# Editing a minibinder against an SMI1/KNR4 family protein

The target is an SMI1/KNR4 family protein from Actinomycetes, and the sequence shown may be one domain of it. The binder is a 93-residue minibinder.

Target: MEAELGEALELTEPVALPPVLVELLTAGVELLTLESGRLSAVDDRVRDELGLLGRDTGAYLADYEFAEYMPGAAPIALDGAGGFFCLDLRAVVAGEAENDGGAPLVWSHAGNLGWDDDAVVPIADDLAQLLLG

Starting binder: SKRMRAYILVKLKNPDKKEEVVDIVENFVEKKKVKEGDPEYKLVPAQPLDDKKVGFLVFAKPGDQDKIEELKDKLFEKFKDDVESISVYQSGN

Folding the sequences together gives this model.
């Protein structure tokens, strides 16, 4: 996963994943269901479920053409309705931030995938804040 | 930016018709891509979190919004007794 993302984003090193994500994947967690309305009451485009991609991340990144439409995004979960939760690695790719697993979490929909204001929804400063805060 | 993209989400009342929905969407894209020679067309089936949802990302020729709407209408007419909803998500919507 880390090396595949590093290659797909053209980094010289593997992507450092959030430690909480590594723990969940190691424990075999596939689905996280947040409290109803946790995200969807704030922005009704966003759903309250995260289906973790794990080993499938590379296939999703390629098939949904993230490199073309949302460069610097690393999809880590889907919502089952076409939405993706992504690490925002643009600052890491640009050499402006450390590759330390603390990248912001955003959401975008496959039908309007991108960084435009109408395409991206900020979710959390990092995944740990979403899951542990 | 270059190709039109549309995500079609079909919510079924039960999963019995899922394969038929898939077949119709696949045939639509294959017809556009191969028989009509439109190389912008590409189908990516979504991996749903439940068995009552069928989702598709369709890459299409710029300006083919009416073709995507025709596909949605065909799905609705074919499956109107089996469908809870059909949604299309695209830029500007």
């Amino acid at each position: 996963m880390e090396a595949e993302l590093g290659e797909a984003l053209e980094l010289t090193e593997p992507v450092a994943l959030p430690p909480v994500l590594v723990e969940l994947l190691t424990a075999g967690v596939e689905l996280l269901t947040l409290e109803s309305g946790r995200l969807s009451a704030v922005d009704d485009r966003v759903r309250d479920e995260l289906g973790l991609l794990g080993r499938d991340t590379g296939a999703y990144l390629a098939d949904y053409e993230f490199a073309e439409y949302m460069p610097g995004a690393a999809p880590i979960a889907l919502d089952g309705a076409g939405g993706f939760f992504c690490l925002d690695l643009r600052a890491v790719v640009a050499g402006e931030a450390e590759n330390d697993g603390g990248a912001p979490l955003v959401w975008s929909h496959a039908g309007n995938l991108g960084w435009d204001d109408d395409a991206v929804v900020p979710i959390a400063d990092d995944l740990a804040q979403l899951l542990l805060g | 930016s270059k190709r039109m993209r549309a995500y079609i989400l079909v919510k079924l009342k039960n999963p019995d018709k899922k394969e038929e929905v898939v077949d119709i969407v696949e045939n639509f894209v294959e017809k556009k891509k191969v028989k009509e020679g439109d190389p912008e067309y590409k189908l990516v089936p979504a991996q749903p979190l439940d068995d009552k949802k069928v989702g598709f990302l369709v890459f299409a020729k710029p300006g083919d919004q009416d073709k995507i709407e025709e596909l949605k209408d065909k799905l609705f007419e074919k499956f109107k007794d089996d469908v809870e909803s059909i949604s299309v998500y695209q830029s500007g919507n």

Every structure and every binding effect described here is computed; nothing has been measured in a laboratory.

The site on the target mixes several kinds of surface. One helical stretch offers Tyr60, Asp63, Tyr64, Glu68 and Tyr69, with Glu65 in a loop between them: aromatic rings beside negative charge. A loop holds Asp79, Gly80, Ala81 and Gly82, next to Leu78. Leu31, Glu49 and Gly51 lie on strands, and His109 leads into a loop running from Ala110 to Leu113.

The starting binder meets this surface mostly with its strands. Its Arg3 and Lys42 form salt bridges with target Glu65. Its Arg5 packs on Tyr69, and its Tyr7 packs on Ala81, Gly82 and His109. Val44, Leu57 and Phe59 cover the area around Tyr64 and Tyr69, while Gln47 and Leu49 reach Leu78. Each candidate below is compared with the baseline, meaning the best design so far.

## Valine 44 to threonine, phenylalanine 59 to histidine

This candidate carries two edits, both on binder strands, and its predicted binding is greatly reduced. The baseline is still the starting design. Val44 packs on target Asp63 and Tyr64; threonine keeps that packing and adds a hydrogen bond to the backbone of Asp63. Phe59 packs on Glu65 and Tyr69, and histidine makes only faint contact with either. Histidine is smaller and more polar than phenylalanine, which probably weakens the packing, but the pair was tried together, so the loss can't be assigned to one edit.

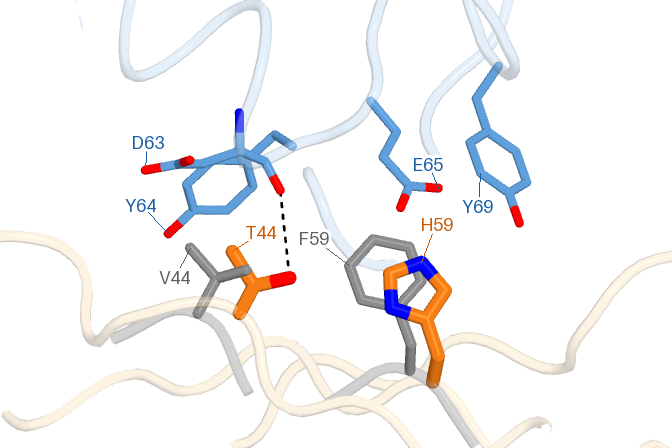
Valine 44 to threonine and phenylalanine 59 to histidine, with the old side chains in gray, the new ones in orange and target residues Asp63, Tyr64, Glu65 and Tyr69 in blue. The close-ups each come from a single predicted structure, whose polar contacts are dashed; the description keeps to bonds found in a majority of the models.

## Serine 1 to glutamate, arginine 3 to lysine, tyrosine 7 to aspartate, leucine 49 to phenylalanine

With these four edits, predicted binding is greatly reduced, and the baseline doesn't change. The model no longer settles on a reliable way for the two proteins to dock, so there are no new contacts to read. In the baseline, Ser1 has no steady partner, Arg3 pairs with Glu65, and Leu49 packs on Leu31, Leu78, Asp79 and Gly80. Tyr7 packs on Ala81, Gly82 and His109, and its side chain hydrogen-bonds to the backbone of Gly82. Aspartate lacks the ring that does this packing, a likely contributor, though four edits at once hide the share of each.

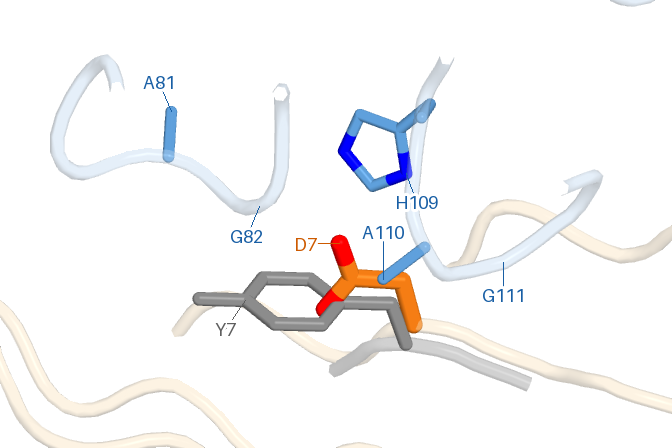
Tyrosine 7 to aspartate, laid onto the earlier design's pose, near target residues Ala81, Gly82, His109, Ala110 and Gly111.

## Lysine 2 to asparagine, tyrosine 7 to threonine, valine 44 to arginine, serine 91 to tyrosine

Predicted binding is again greatly reduced for this four-edit candidate, and the baseline stands. Here too the modelled complex is not dependable. Before the edits, Lys2 lightly touches target Glu68 and Tyr69, Val44 packs on Asp63 and Tyr64, and Ser91, in a loop near the binder's end, packs on Asn112. Tyr7 has the broadest contacts of the four. Threonine is much smaller than tyrosine and has no ring, so lost packing at position 7 may be part of the explanation. The other three edits can't be judged separately.

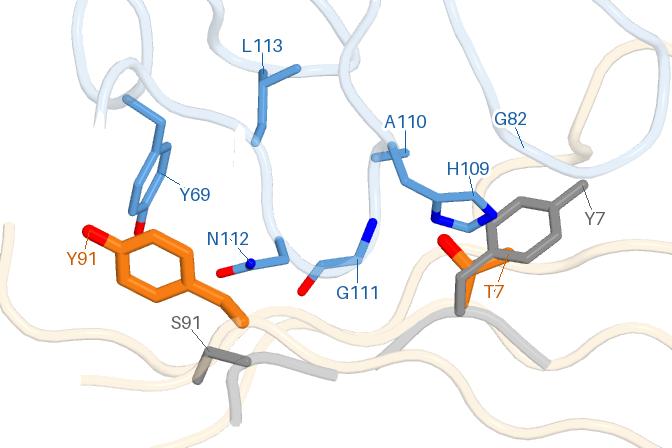
Serine 91 to tyrosine and tyrosine 7 to threonine, laid onto the earlier design's pose, near target residues Gly82, His109, Gly111 and Asn112.

## Alanine 46 to arginine

A single loop edit, and predicted binding is reduced, though less severely than for a candidate whose pose is lost. The baseline remains in place. Ala46 only grazes target Tyr64, and arginine finds no steady contact at all. The change swaps a small, neutral side chain for a long, charged one; the likely reason for the loss is that this spot has no room or partner for it.

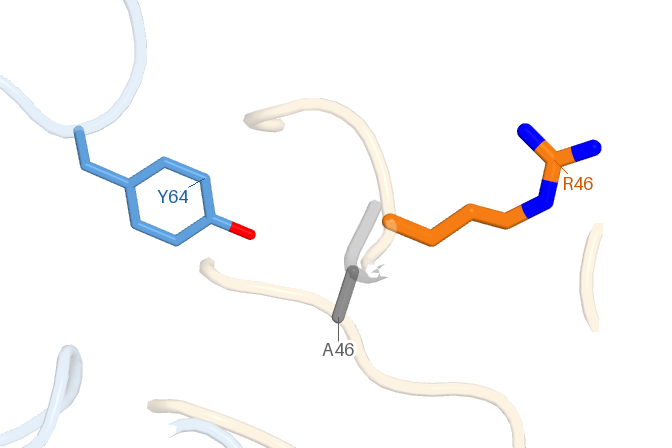
Alanine 46 to arginine, near target residue Tyr64.

## Tyrosine 7 to phenylalanine, glutamine 47 to valine, leucine 57 to arginine, phenylalanine 59 to histidine

For this combination, predicted binding is greatly reduced, so the baseline carries on unchanged. No trustworthy docked arrangement comes out of the model. In the baseline, Gln47 hydrogen-bonds to target Tyr60 and packs on Leu78, Leu57 packs on Tyr64 and Ala110, and Phe59 packs on Glu65 and Tyr69. Phenylalanine at position 7 keeps the ring but can't make tyrosine's side-chain hydrogen bond to Gly82. Arginine at 57 puts a charge where a greasy side chain had packed, which plausibly hurts, but nothing here separates the four edits.

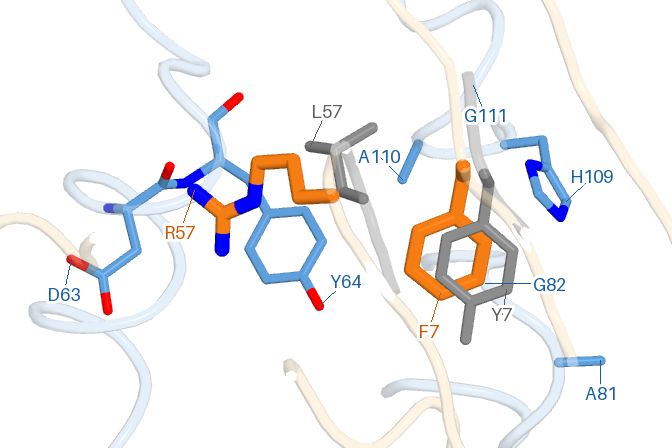
Tyrosine 7 to phenylalanine and leucine 57 to arginine, laid onto the earlier design's pose, near target residues Tyr64, Ala81, Gly82, His109 and Ala110.

## Lysine 42 to tyrosine

This edit stands alone, and predicted binding is greatly reduced. The baseline keeps its lysine. Lys42 sits on a binder strand, where it forms a salt bridge with target Glu65 and a side-chain hydrogen bond to the backbone of Asp63. With tyrosine, the predicted pose is no longer reliable. Tyrosine has no positive charge to offer Glu65, and that missing salt bridge is the likeliest reason for the drop.

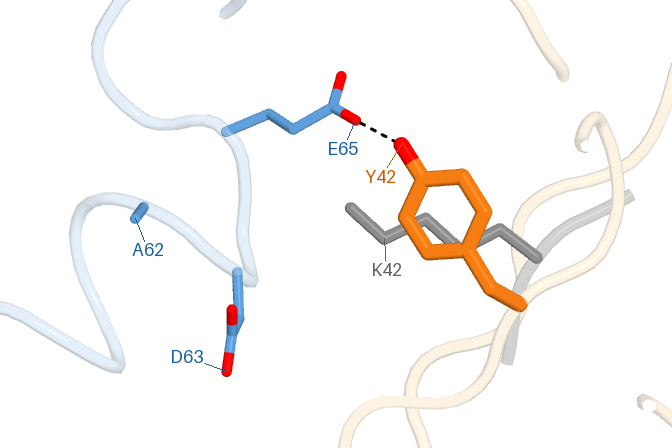
Lysine 42 to tyrosine, near target residues Ala62, Asp63 and Glu65.

## Glutamine 47 to asparagine

Shortening this loop side chain by one carbon gives improved predicted binding, and the candidate becomes the new baseline. On paper the contacts look thinner: Gln47 had a hydrogen bond to target Tyr60 and packed on Leu78, whereas asparagine only brushes Tyr60, Leu78 and Gly80. Nearby, the backbone of binder Pro45 gains a hydrogen bond to Tyr64. That gain may help, but the contacts don't fully account for the result.

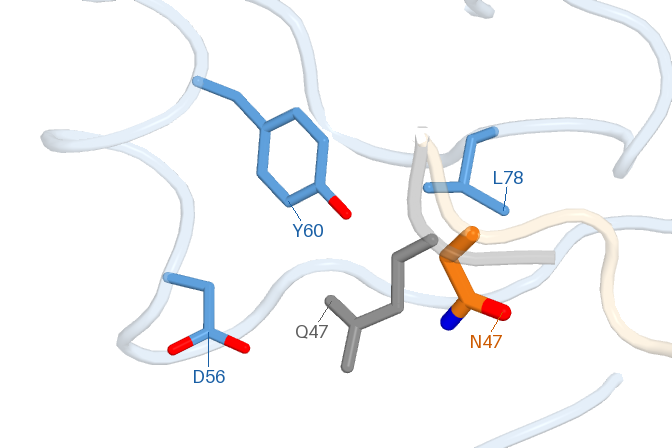
Glutamine 47 to asparagine, near target residues Asp56, Tyr60 and Leu78.

## Glutamate 20 to aspartate

Predicted binding is essentially unchanged by this edit, and the baseline stays as it was. Position 20 lies on the binder's first helix and has no steady target contact with either side chain. Both residues are negatively charged and differ by a single carbon, so a neutral outcome is what one would expect away from the interface.

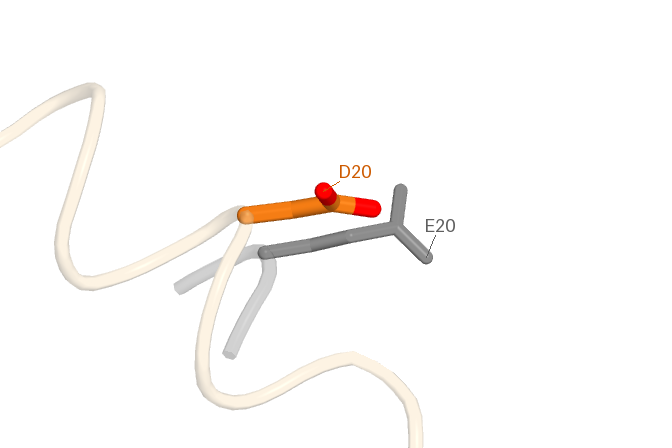
Glutamate 20 to aspartate, with no target residue close enough to be drawn.

## Leucine 49 to phenylalanine

Tested alone on the current baseline, this loop edit leaves predicted binding greatly reduced, and leucine 49 is kept. Leu49 packs on target Gly51, Leu78, Asp79 and Gly80; phenylalanine retains all of these except Asp79. Other changes appear further off: Tyr7 loses its hydrogen bond to the backbone of Gly82, Phe59 no longer packs on Tyr64, and the hydrogen bond from Arg5 moves from the backbone of Leu113 to that of Tyr64. The bulkier ring may disturb its surroundings, but the contacts at position 49 alone don't explain so large a drop.

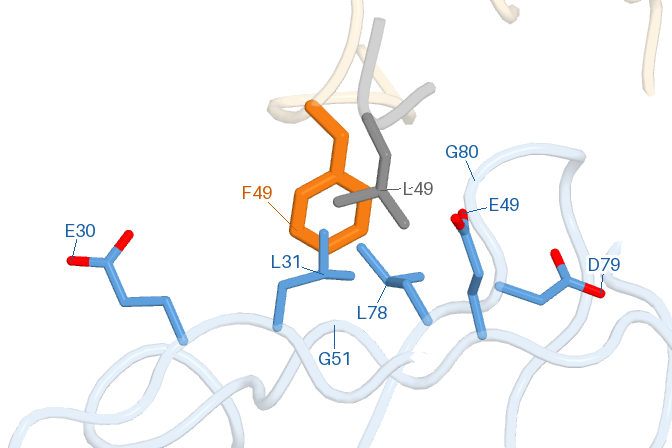
Leucine 49 to phenylalanine, near target residues Leu31, Glu49, Gly51, Leu78, Asp79 and Gly80.

## Alanine 46 to glycine, asparagine 47 to lysine

These two neighboring loop edits together give improved predicted binding, and the candidate is the baseline from here on. Glycine 46 touches target Tyr64 as lightly as alanine did. Lysine 47 packs on Leu78, where asparagine made only slight contact, and its longer chain is a plausible reason. Against that, Tyr7 loses its hydrogen bond to the backbone of Gly82. The two edits were not tried apart, so the credit belongs to the pair.

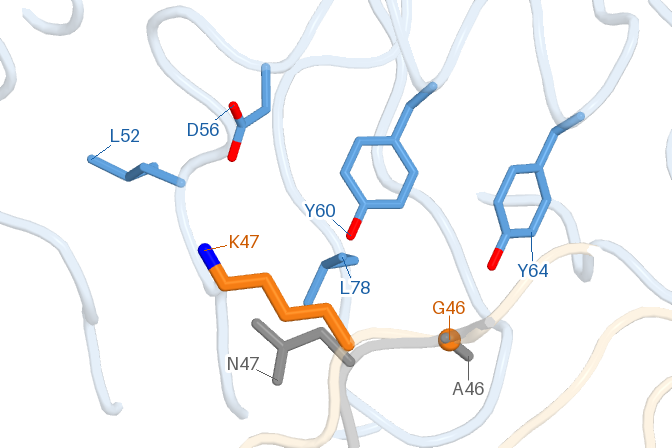
Asparagine 47 to lysine and alanine 46 to glycine, near target residues Tyr60, Tyr64 and Leu78.

## Lysine 2 to alanine, arginine 3 to leucine, tyrosine 7 to histidine, proline 48 to isoleucine

Predicted binding is greatly reduced with these four edits, and the baseline goes forward untouched. The docked pose can't be relied on. In the baseline, the Lys2 side chain hydrogen-bonds to the backbone of target Glu68 and packs on Tyr69. Arg3 forms its salt bridge with Glu65, and its backbone hydrogen-bonds to Tyr69. Tyr7 still packs on Ala81, Gly82 and His109, while Pro48 makes slight contact with Gly80. Alanine and leucine remove two positive charges from a side of the site rich in glutamate, a probable but unisolated cause.

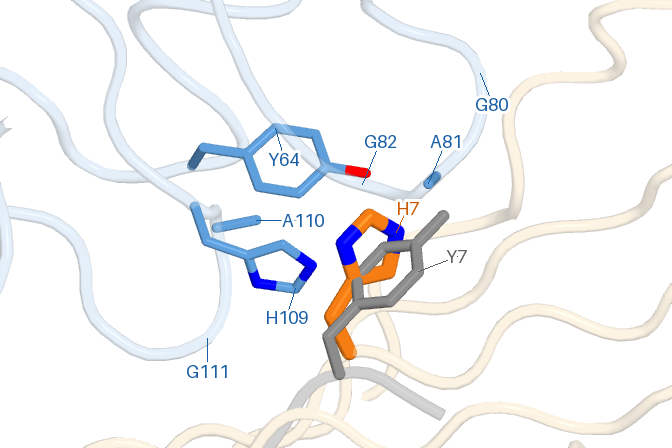
Tyrosine 7 to histidine, near target residues Ala81, Gly82, His109, Ala110 and Gly111.

## Tyrosine 7 to serine

On its own, this strand edit leaves predicted binding greatly reduced, so tyrosine 7 remains in the baseline. Tyrosine packs on target Ala81, Gly82 and His109; serine makes only light contact with Gly82, His109 and Gly111. Elsewhere, Lys47 gains a salt bridge with Asp56, while the backbone of Pro45 loses its hydrogen bond to Tyr64. The simplest inference is that serine is too small to replace the packing of an aromatic ring, and that the new salt bridge doesn't make up for it.

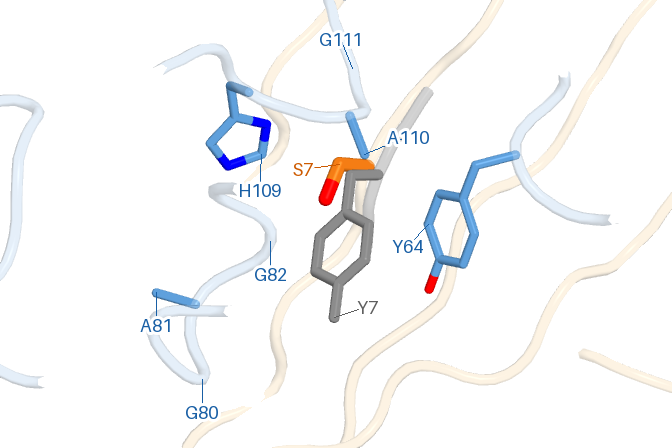
Tyrosine 7 to serine, near target residues Ala81, Gly82, His109 and Gly111.

## Phenylalanine 59 to tryptophan

Exchanging one aromatic residue for a larger one leaves predicted binding greatly reduced, and the baseline holds. Phe59 packs on target Tyr64, Glu65 and Tyr69 from its strand. With tryptophan, the model loses confidence in the pose. Since the new side chain is also aromatic, its greater size is the likely problem: being a ring isn't enough here.

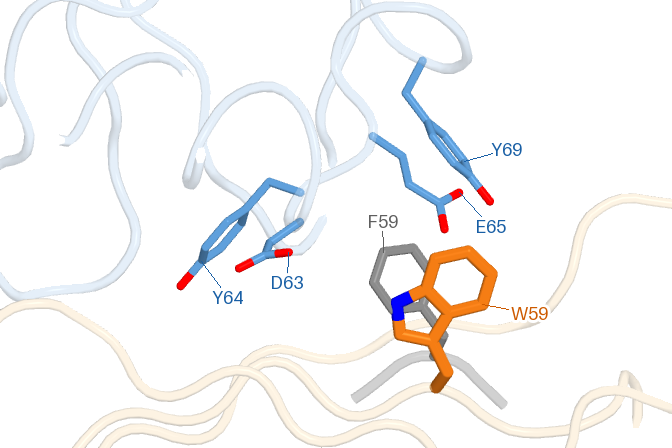
Phenylalanine 59 to tryptophan, near target residues Asp63, Tyr64, Glu65 and Tyr69.

## Proline 15 to leucine, leucine 49 to phenylalanine, aspartate 51 to proline, tyrosine 89 to valine

This four-edit candidate has improved predicted binding and becomes the baseline. Positions 15 and 51 are in loops without steady target contact, before or after. Leu49 packs on target Leu78, Asp79 and Gly80; phenylalanine covers those and also Leu31, Glu49 and Gly51. On the last strand, valine 89 keeps tyrosine's packing on His109 and Gly111 but gives up Asn112. Arg5 now hydrogen-bonds to the backbones of Tyr64 and Ala110 instead of Leu113. Wider packing by the larger phenylalanine may contribute, yet the same edit did badly alone in an earlier baseline, so its effect seems to depend on context and the gain belongs to the set.

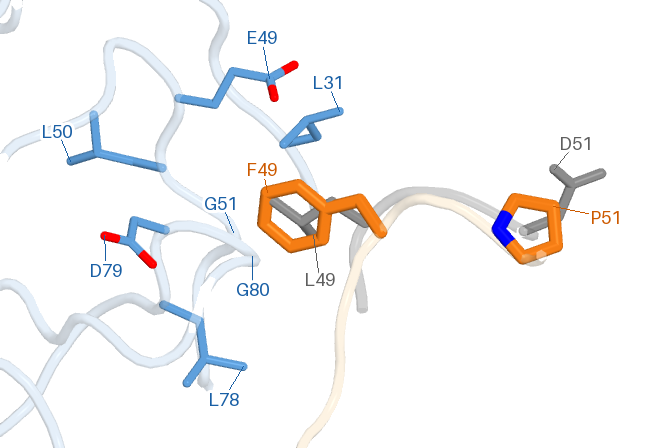
Leucine 49 to phenylalanine and aspartate 51 to proline, near target residues Leu31, Glu49, Gly51, Leu78, Asp79 and Gly80.

## Arginine 5 to phenylalanine

This single edit on the first strand leaves predicted binding greatly reduced, and the baseline retains its arginine. The Arg5 side chain hydrogen-bonds to the backbones of target Tyr64 and Ala110 and packs on Tyr69, Gly111 and Leu113. Phenylalanine keeps the packing on Tyr69 and Gly111 only. Next door, Lys2 loses its hydrogen bond to Glu68's backbone, and Arg3 loses its salt bridge with Glu68 and its backbone hydrogen bond to Tyr69. Phenylalanine's side chain can't hydrogen-bond, which likely accounts for much of the loss.

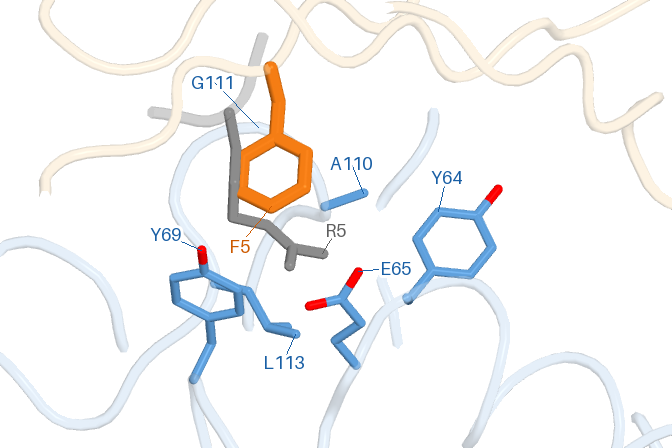
Arginine 5 to phenylalanine, near target residues Tyr64, Tyr69, Ala110, Gly111 and Leu113.

## Arginine 5 to tyrosine, tyrosine 7 to asparagine, lysine 47 to valine, phenylalanine 49 to histidine

With all four edits in place, predicted binding is greatly reduced, and the baseline is kept. The model gives no dependable pose. The edits replace Arg5 with its two backbone hydrogen bonds, Tyr7 with its packing on Ala81, Gly82 and His109, Lys47 with its light touch on Tyr60, Leu78 and Gly80, and Phe49 with its broad packing around Leu78. Losing arginine's charge and tyrosine's ring together is a reasonable suspect, but the contributions can't be split.

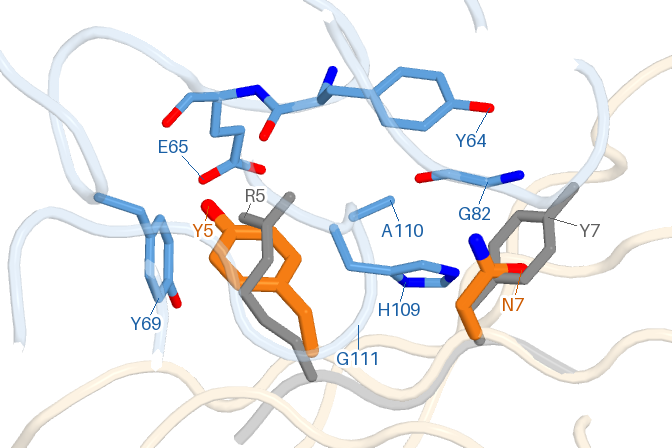
Arginine 5 to tyrosine and tyrosine 7 to asparagine, laid onto the earlier design's pose, near target residues Tyr64, Tyr69, Gly82, His109 and Ala110.

## Phenylalanine 49 to glutamine

Predicted binding is reduced by this single edit, and phenylalanine 49 stays in the baseline. Phe49 packs on target Leu31, Glu49, Gly51, Leu78, Asp79 and Gly80. Glutamine only skims the first three and leaves the rest. Arg5 also shifts, trading its hydrogen bond to Tyr64's backbone for one to Leu113's and losing its packing on Gly111 and Leu113. A polar side chain without a ring is probably a poorer match for this partly greasy patch.

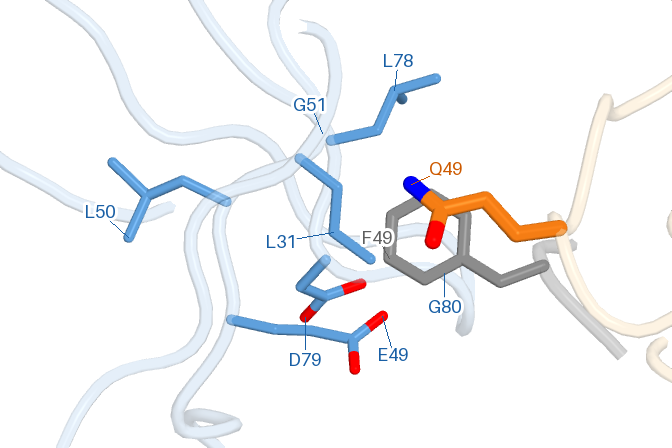
Phenylalanine 49 to glutamine, near target residues Leu31, Glu49, Gly51, Leu78, Asp79 and Gly80.

## Arginine 3 to tryptophan, leucine 57 to isoleucine

Predicted binding is greatly reduced for this pair, and the baseline is unchanged. Arg3 forms salt bridges with target Glu65 and Glu68; tryptophan packs on Glu65 but carries no charge to pair with either. The backbone hydrogen bond from position 3 to Tyr69 survives. Isoleucine 57 still packs on Tyr64 and Ala110, just as leucine did. Lys2 loses its contacts with Glu68 and Tyr69, although Ser1 gains a hydrogen bond to Tyr69. The lost salt bridges are the likelier cause, but the pair wasn't separated.

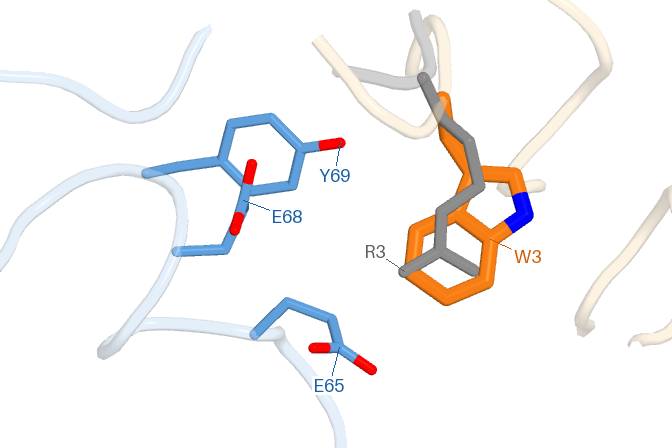
Arginine 3 to tryptophan, near target residues Glu65, Glu68 and Tyr69.

## The final design

The best design is the last baseline, the candidate that brought in leucine 15, phenylalanine 49, proline 51 and valine 89 on top of glycine 46 and lysine 47. Its predicted binding is much improved over the starting design, and its modelled interface is confident.

Final binder: SKRMRAYILVKLKNLDKKEEVVDIVENFVEKKKVKEGDPEYKLVPGKPFDPKKVGFLVFAKPGDQDKIEELKDKLFEKFKDDVESISVVQSGN

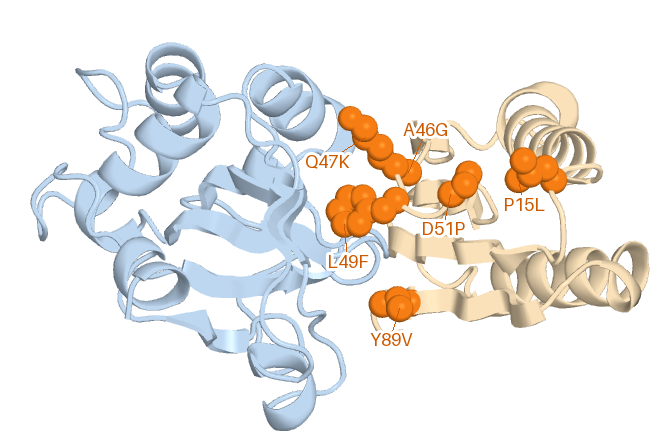
The whole final complex, with the target in pale blue, the binder in pale orange and the side chains that differ from the start as orange spheres.

## What this target wants from a binder

The predictions favor positive charge facing the target's Glu65 and Glu68. Lysine 42 has the clearest support, since replacing it alone is costly. Arginine 3 fits the same picture, though its replacements always came with other edits. Arginine 5 also appears to matter, chiefly for its hydrogen bonds to the target's backbone; phenylalanine in its place does badly.

Two aromatic positions stand out. Tyrosine 7 covers Ala81, Gly82 and His109, and no replacement tried there does well, although only serine was tested alone. Phenylalanine 59 suits the surface around Tyr64 and Tyr69: tryptophan alone fares badly, and histidine does so in company. Leucine 57 and valine 44 supply greasy packing nearby, but the evidence for them is less direct.

The loop at positions 46 to 49 is more adjustable. A small residue at 46 is favored over arginine. Position 47 tolerates polar or charged side chains, with asparagine and then lysine accompanying gains. At 49, phenylalanine beats glutamine in the final setting, yet it fared poorly in an earlier one, so it is best judged alongside its neighbors.

The predictions advise against giving up the positive charges near the glutamates, shrinking tyrosine 7, or enlarging phenylalanine 59. Away from the interface, a conservative swap such as glutamate 20 to aspartate is expected to change little.